Side-chain substitutions at a nanobody interface

The target was a transcription regulator AsnC/Lrp ligand binding domain-containing protein, possibly just one domain of it.

Target sequence: MAQAYVLLKVTPGYERNIVKELKDLPEVEDINELYGEWDIITKASVERIEDLDALLSEKMRKIEGVTLTSTMIVAEYKY

Starting nanobody, numbered sequentially rather than by an antibody scheme: QVQLQESGGGLVQPGGSLRLSCAASGTYDLRYLAGWYRQAPGKERELVASINRYGGTRYAESVEGRFTISRDNVKNTLYLQMNSLKPEDTAMYYCRDYRKNSWGQGTQVTVSS

Backbone model:
């Protein structure tokens, strides 16, 4: 299993639709709208790292109004 | 103590139905991303269905249209309704809390004539 945070920049006025579409993605654990340089952060879980590439390229980036994404993979670190 | 508890498995004839339940207690939480997996003898554990915090669902292609995942947020309980069961559905079924990356002990489903 791999987990990632994905930051999204969006075209103004598309926020509600983008959030709605993200909610329908089963890989998505959490969604928050942000103030600042980025507009939305979401957390996602996938079984394999290559499934993350598919989620980004085939689903998230295809949502109308998404202009840029930045992906941060969660480190699997146990203390 | 087990904090993800699956139940509802059993022996059923082809074409039959079963309803699986998974109750979470303690710090486990099925109200976020949660799912059902299955493992047949000699095979890898595979995703059957998952449901996210917002109600978005995913199904394995082999079970789509026959199985329905659902959740009761008040009871912190995950369900799997399995209809039109086939011998190929025979496996140990596991509940997963994705946030904790944790599994239950499993419940056996056996479909045989």
């Amino acid at each position: 299993m791999a987990q990632a945070y994905v930051l999204l920049k969006v075209t103004p006025g598309y926020e509600r639709n983008i959030v709605k579409e993200l909610k329908d993605l089963p890989e998505v654990e959490d969604i928050n709208e942000l103030y600042g340089e980025w507009d939305i952060i979401t957390k996602a879980s996938v079984e394999r790292i290559e499934d993350l590439d598919a989620l980004l390229s085939e689903k998230m980036r295809k949502i109308e109004g998404v202009t840029l994404t930045s992906t941060m993979i969660v480190a699997e670190y146990k203390y | 103590q087990v904090q993800l508890q699956e139940s509802g498995g059993g022996l059923v004839q082809p074409g039959g139905s079963l309803r699986l339940s998974c109750a979470a207690s303690g710090t486990y939480d099925l109200r976020y991303l949660a799912g059902w997996y299955r493992q047949a003898p000699g095979k890898e554990r595979e995703l059957v269905a998952s449901i996210n915090r917002y109600g978005g669902t995913r199904y394995a292609e082999s079970v789509e249209g026959r199985f329905t995942i659902s959740r009761d947020n008040v009871k912190n309980t995950l369900y799997l309704q399995m209809n039109s069961l086939k011998p190929e559905d025979t496996a140990m079924y596991y509940c997963r809390d994705y946030r904790k990356n944790s599994w239950g002990q499993g419940t056996q489903v056996t479909v045989s004539s």

Every structure and every effect on binding described here came from computation, not from experiment.

The first candidate changed the binder's tyrosine 54 to aspartate, in CDR2. Tyr54 had no assignable contacts, because the starting design could not be placed reliably on the target. Swapped into this baseline, the substitution impaired predicted binding. The placement remained uncertain, so contacts could not explain the loss.

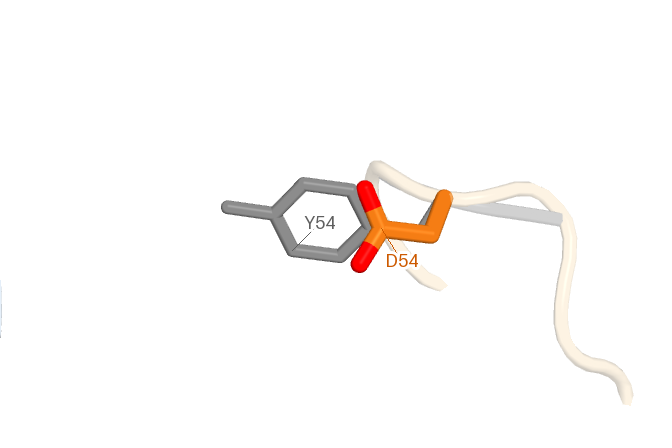
Tyrosine 54 to aspartate, with the old binder overlaid on the new pose and no target residue near enough to draw; close-ups show old side chains gray, new ones orange and target residues blue. Only one of the repeated predictions is pictured each time, with dashes for its possible hydrogen bonds; a bond that most other predictions lack is treated as absent in the text.

The next candidate changed glycine 56 to alanine, also in CDR2 and likewise without known contacts. Under this substitution, the modelled interface became much stronger, and the candidate became the baseline. The nanobody now had a credible pose, with Ala56 against Asp24 in a target helix. The added methyl group probably supplied some packing, and may have steadied the loop by limiting its backbone freedom.

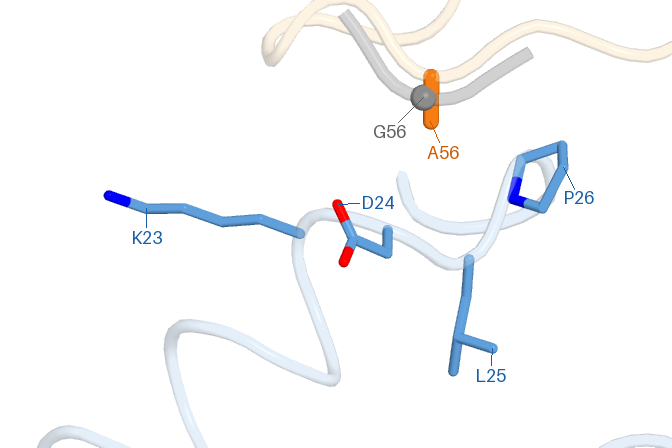
Glycine 56 to alanine, beside target Lys23, Asp24, Leu25 and Pro26.

Tyrosine 54 to phenylalanine followed. In the new baseline, Tyr54 lay against target Lys23, Asp30 and Ile31 and hydrogen-bonded to the Ile31 backbone. The substitution left the binder's predicted hold looser. Phe54 kept the packing but lost the hydrogen bond, and a new salt bridge between binder Arg58 and target Glu27 did not compensate. The tyrosine hydroxyl therefore seemed to matter.

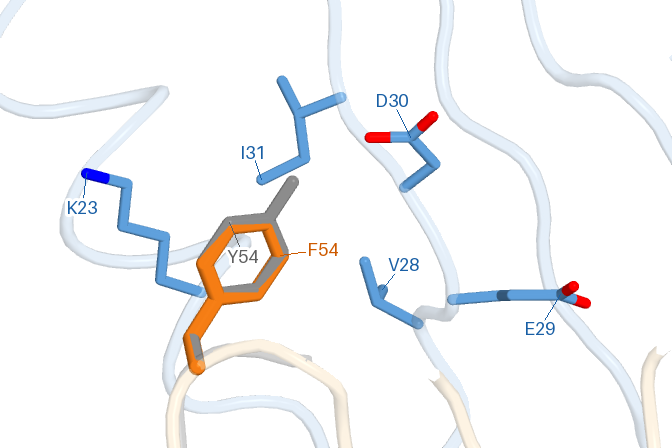
Tyrosine 54 to phenylalanine, with target Lys23, Asp30 and Ile31.

In CDR1, leucine 33 to phenylalanine replaced a side chain that rested on Glu29 of a target strand. The change weakened predicted binding. Phe33 reached target Glu27, Glu29 and Ser45, while binder Leu47 gained contact with target Glu47, and binder Ala56 with target Pro26. However, the backbone hydrogen bond from binder Tyr98 to target Gln3 disappeared. A bulky nonpolar ring probably suited this polar patch poorly, despite touching more of it.

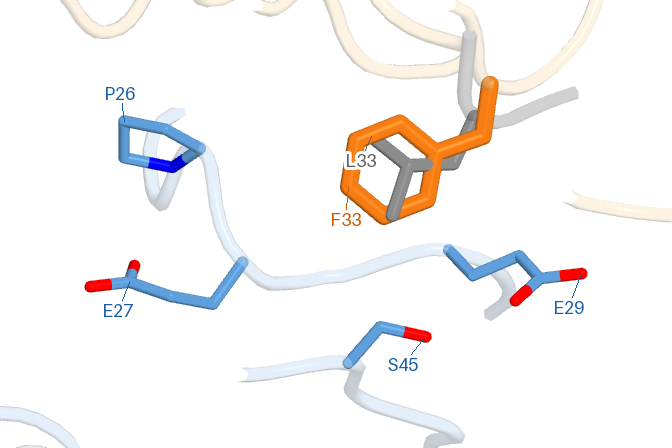
Leucine 33 to phenylalanine, with target Pro26, Glu27, Glu29 and Ser45.

Another candidate changed asparagine 52 to glutamine. This CDR2 residue hydrogen-bonded to the backbone of target Lys23, Leu25 and Val28 and touched Pro26, where the helix gave way to a loop. The computed interface became far weaker, and no dependable pose remained. Glutamine has the same amide on a longer stalk, which suggested that these backbone partners required asparagine's exact reach.

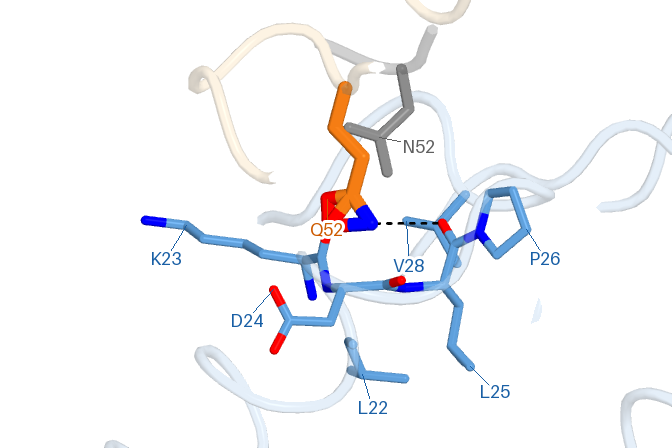
Asparagine 52 to glutamine, with target Lys23, Leu25, Pro26 and Val28.

In CDR3, tyrosine 98 to glycine altered a residue that lay against target Met1 and Ser45 and made a backbone hydrogen bond to Gln3. The predicted hold was left much looser than the baseline's. Gly98 only grazed Met1 and Ser45, the hydrogen bond was gone, and binder Asn101 lost contact with Met1. The ring probably both covered this surface and helped position its own loop.

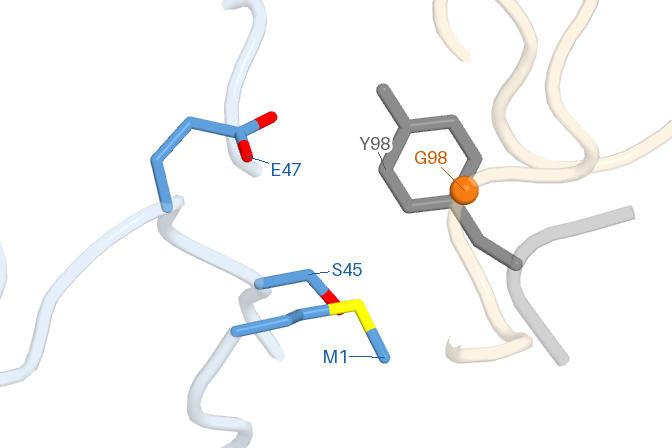
Tyrosine 98 to glycine, with target Met1, Ser45 and Glu47.

Asparagine 52 to phenylalanine returned to the residue bonded to the target backbone at Lys23, Leu25 and Val28. This substitution severely impaired predicted binding, and the complex could no longer be modelled with confidence. A phenyl ring cannot replace the amide's hydrogen bonds and was probably too large for the site.

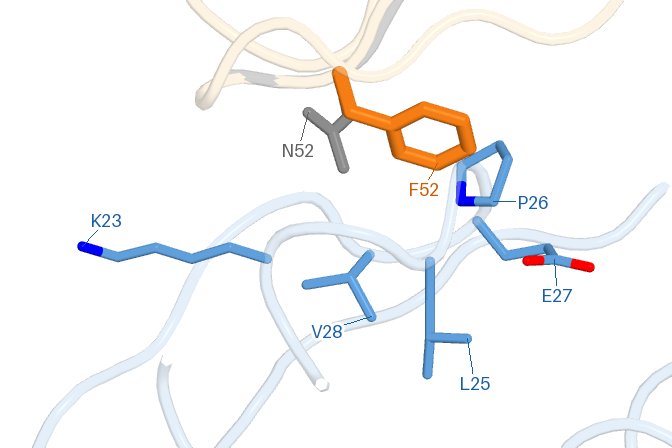
Asparagine 52 to phenylalanine, overlaid on the earlier pose, with target Lys23, Leu25, Pro26 and Val28.

The next candidate combined tyrosine 98 to arginine with arginine 99 to glycine. Tyr98 contacted target Met1, Ser45 and Gln3, whereas Arg99 only brushed Glu29. Under the pair, the modelled interface became much weaker. Arg98 still touched Met1 and formed a salt bridge with target Glu47, binder Arg58 paired with target Glu27, and Gly99 grazed Gln3. Gone were the Ser45 packing, the Gln3 hydrogen bond and binder Asn101's contact with Met1. New charge pairs apparently could not replace these, although neither substitution was tested alone.

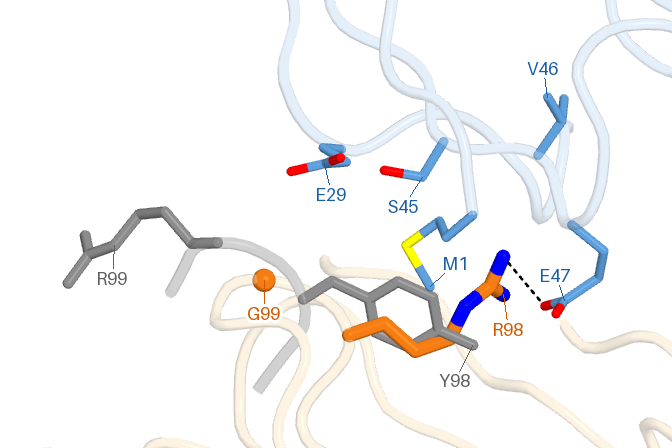
Tyrosine 98 to arginine and arginine 99 to glycine, with target Met1, Glu29, Ser45 and Glu47.

Tyrosine 28 to valine and leucine 33 to lysine were made together in CDR1. Tyr28 had no consistent contact, and Leu33 rested on target Glu29. The pair left the predicted hold tighter, and both were carried into the new baseline. Val28 likewise made no consistent contact. Lys33 kept the Glu29 packing and hydrogen-bonded to the backbone of target Pro26 and Ser45, and to the Ser45 side chain. Binder Leu47 and Ala56 gained contacts with target Glu47 and Pro26, respectively, while binder Asn101 left Met1. A flexible chain ending in an amine plausibly suited this oxygen-rich patch, but its contribution was not separated from that of Val28.

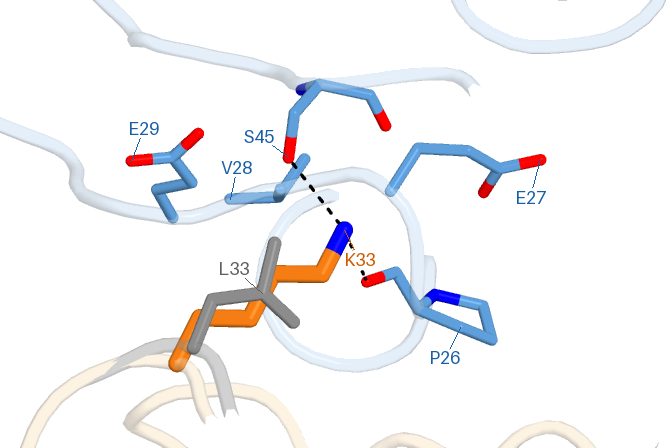
Leucine 33 to lysine, with target Pro26, Glu29 and Ser45.

Tyrosine 54 to glutamine was then paired with asparagine 101 to leucine, in CDR3. Tyr54 lay against target Lys23, Asp30 and Ile31, now hydrogen-bonding to Asp30 as well as the Ile31 backbone; Asn101 scarcely reached Met1. Swapped into the baseline, the pair sharply reduced predicted binding, and the pose became unreliable. Losing the well-connected ring was the likelier cause, though Leu101 could have contributed.

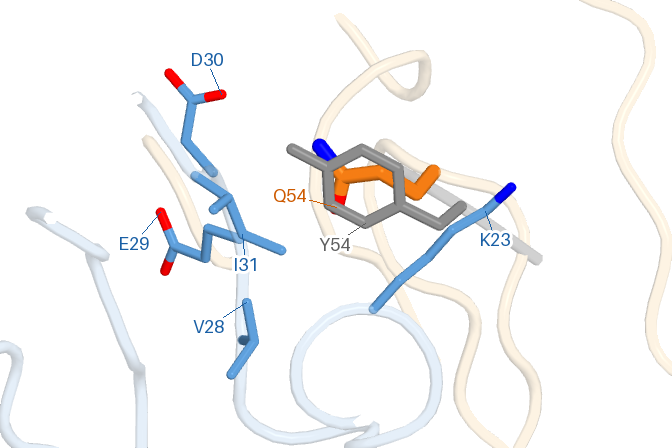
Tyrosine 54 to glutamine, with target Lys23, Asp30 and Ile31.

Another candidate changed lysine 33 to phenylalanine and alanine 56 to glycine. Lys33 bonded to target Pro26 and Ser45 and touched Glu29, while Ala56 rested on Asp24 and Pro26. The computed interface became far weaker, with no trustworthy pose. Both changes probably hurt: in earlier single comparisons, Phe33 had fared worse than leucine, and Gly56 much worse than alanine.

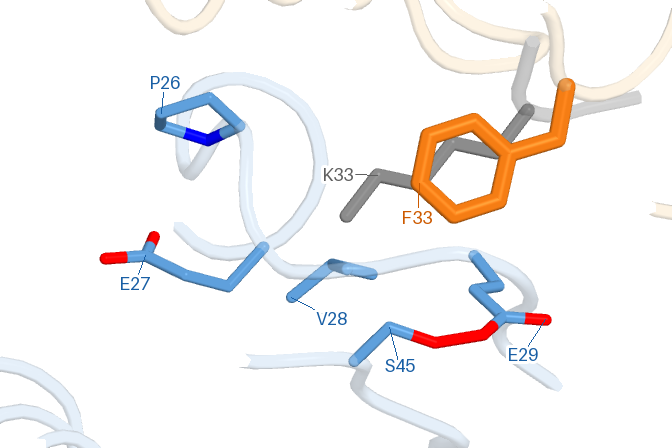
Lysine 33 to phenylalanine, with target Pro26, Glu29 and Ser45.

Tyrosine 54 to leucine came with arginine 96 to tyrosine, in CDR3. Tyr54 held its contacts with target Lys23, Asp30 and Ile31, and Arg96 lay against Met1. The pair left the predicted hold much looser and the nanobody's placement uncertain. Leucine lacks both the flat ring and the hydroxyl, which could explain the loss, so little could be concluded about Tyr96.

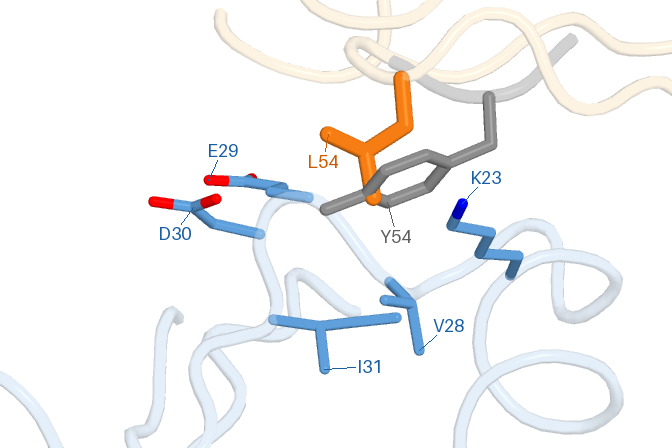
Tyrosine 54 to leucine, with target Lys23, Asp30 and Ile31.

The next candidate combined asparagine 52 to isoleucine with arginine 99 to glycine. Asn52 bonded to the target backbone at Lys23, Leu25 and Val28; Arg99 had no lasting contact. The changes greatly impaired predicted binding, and no convincing pose emerged. Isoleucine's side chain cannot hydrogen-bond, so the result fitted the other replacements of Asn52, though Gly99 may also have unsettled CDR3.

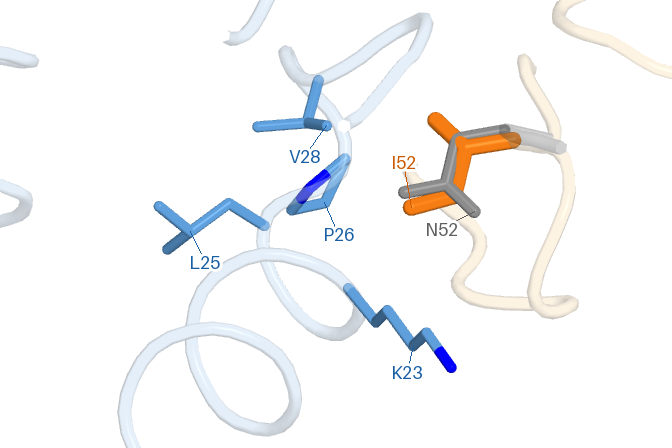
Asparagine 52 to isoleucine, overlaid on the earlier pose, with target Lys23, Leu25, Pro26 and Val28.

Tyrosine 54 to arginine was tried alongside arginine 99 to lysine. Tyr54 engaged target Lys23, Asp30 and Ile31, while Arg99 had no regular partner. Under these substitutions, the modelled interface became far weaker and lost its defined pose. The lysine swap was conservative, so suspicion fell mainly on Arg54, which would replace a rigid ring with a flexible positive side chain near target Lys23.

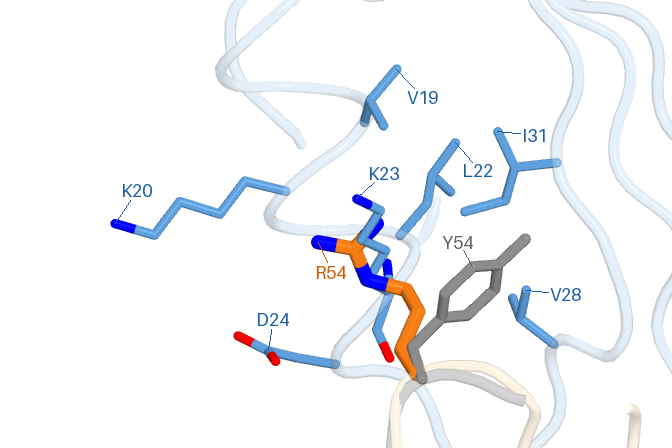
Tyrosine 54 to arginine, overlaid on the earlier pose, with target Lys23, Asp24, Val28 and Ile31.

Tyrosine 54 to alanine, made alone, trimmed the side chain that contacted target Lys23, Asp30 and Ile31 to a methyl group. The predicted hold was left much looser, again without a reliable pose. Since phenylalanine had preserved a pose in an earlier baseline, the ring appeared to seat the binder, with the hydroxyl adding further grip.

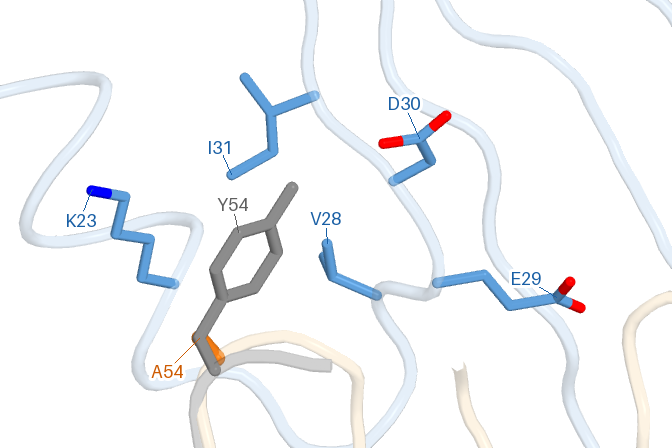
Tyrosine 54 to alanine, overlaid on the earlier pose, with target Lys23, Asp30 and Ile31.

Arginine 96 to methionine changed the CDR3 side chain lying against target Met1. Swapped into the baseline, it boosted predicted binding and was kept. Met96 still touched Met1, and binder Tyr32 now lay against target Glu29 and Asp30, hydrogen-bonding to Glu29. An uncharged side chain probably suited the nonpolar Met1 better, although the contacts did not show why Tyr32 became engaged.

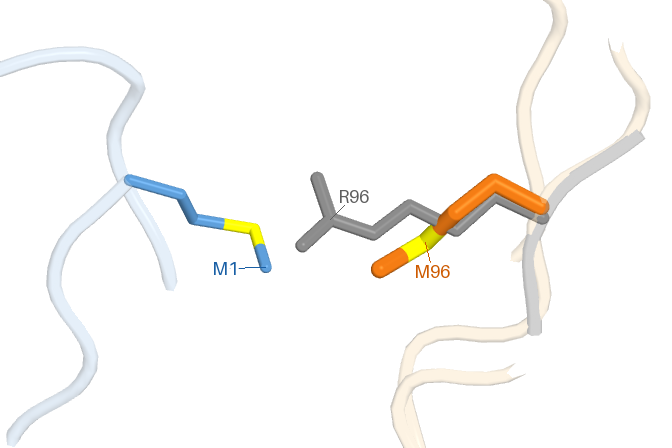
Arginine 96 to methionine, beside target Met1.

That candidate was the best overall, carrying Val28, Lys33, Ala56 and Met96. It had a confidently modelled interface and far better predicted binding than the start.

Final sequence: QVQLQESGGGLVQPGGSLRLSCAASGTVDLRYKAGWYRQAPGKERELVASINRYGATRYAESVEGRFTISRDNVKNTLYLQMNSLKPEDTAMYYCMDYRKNSWGQGTQVTVSS

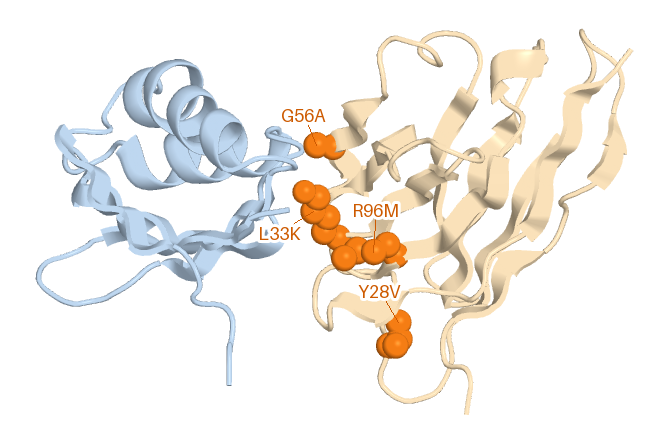
The final complex, with the target pale blue, the binder pale orange and side chains that differ from the start as orange spheres.

Against this target, the predictions favored a closely fitted CDR2: a short amide at binder position 52 for the target backbone at Lys23, Leu25 and Val28, tyrosine's ring and hydroxyl at 54 for Lys23, Asp30 and Ile31, and alanine's methyl at 56 for Asp24 and Pro26. Around target Met1, they favored tyrosine at 98 and uncharged methionine at 96. Lysine at 33, tested only alongside Val28, offered hydrogen bonds to target Pro26 and Ser45. Further modelled support came from binder Tyr32 at target Glu29, a salt bridge from binder Arg53 to target Asp30, binder Arg58 at target Pro26, and framework Tyr37 and Leu47 at target Glu47.

The predictions argued against replacing Asn52 or Tyr54, placing glycine at 56 or 98, or putting phenylalanine at 33. They also gave no support to trading well-fitted packing and backbone hydrogen bonds for extra salt bridges.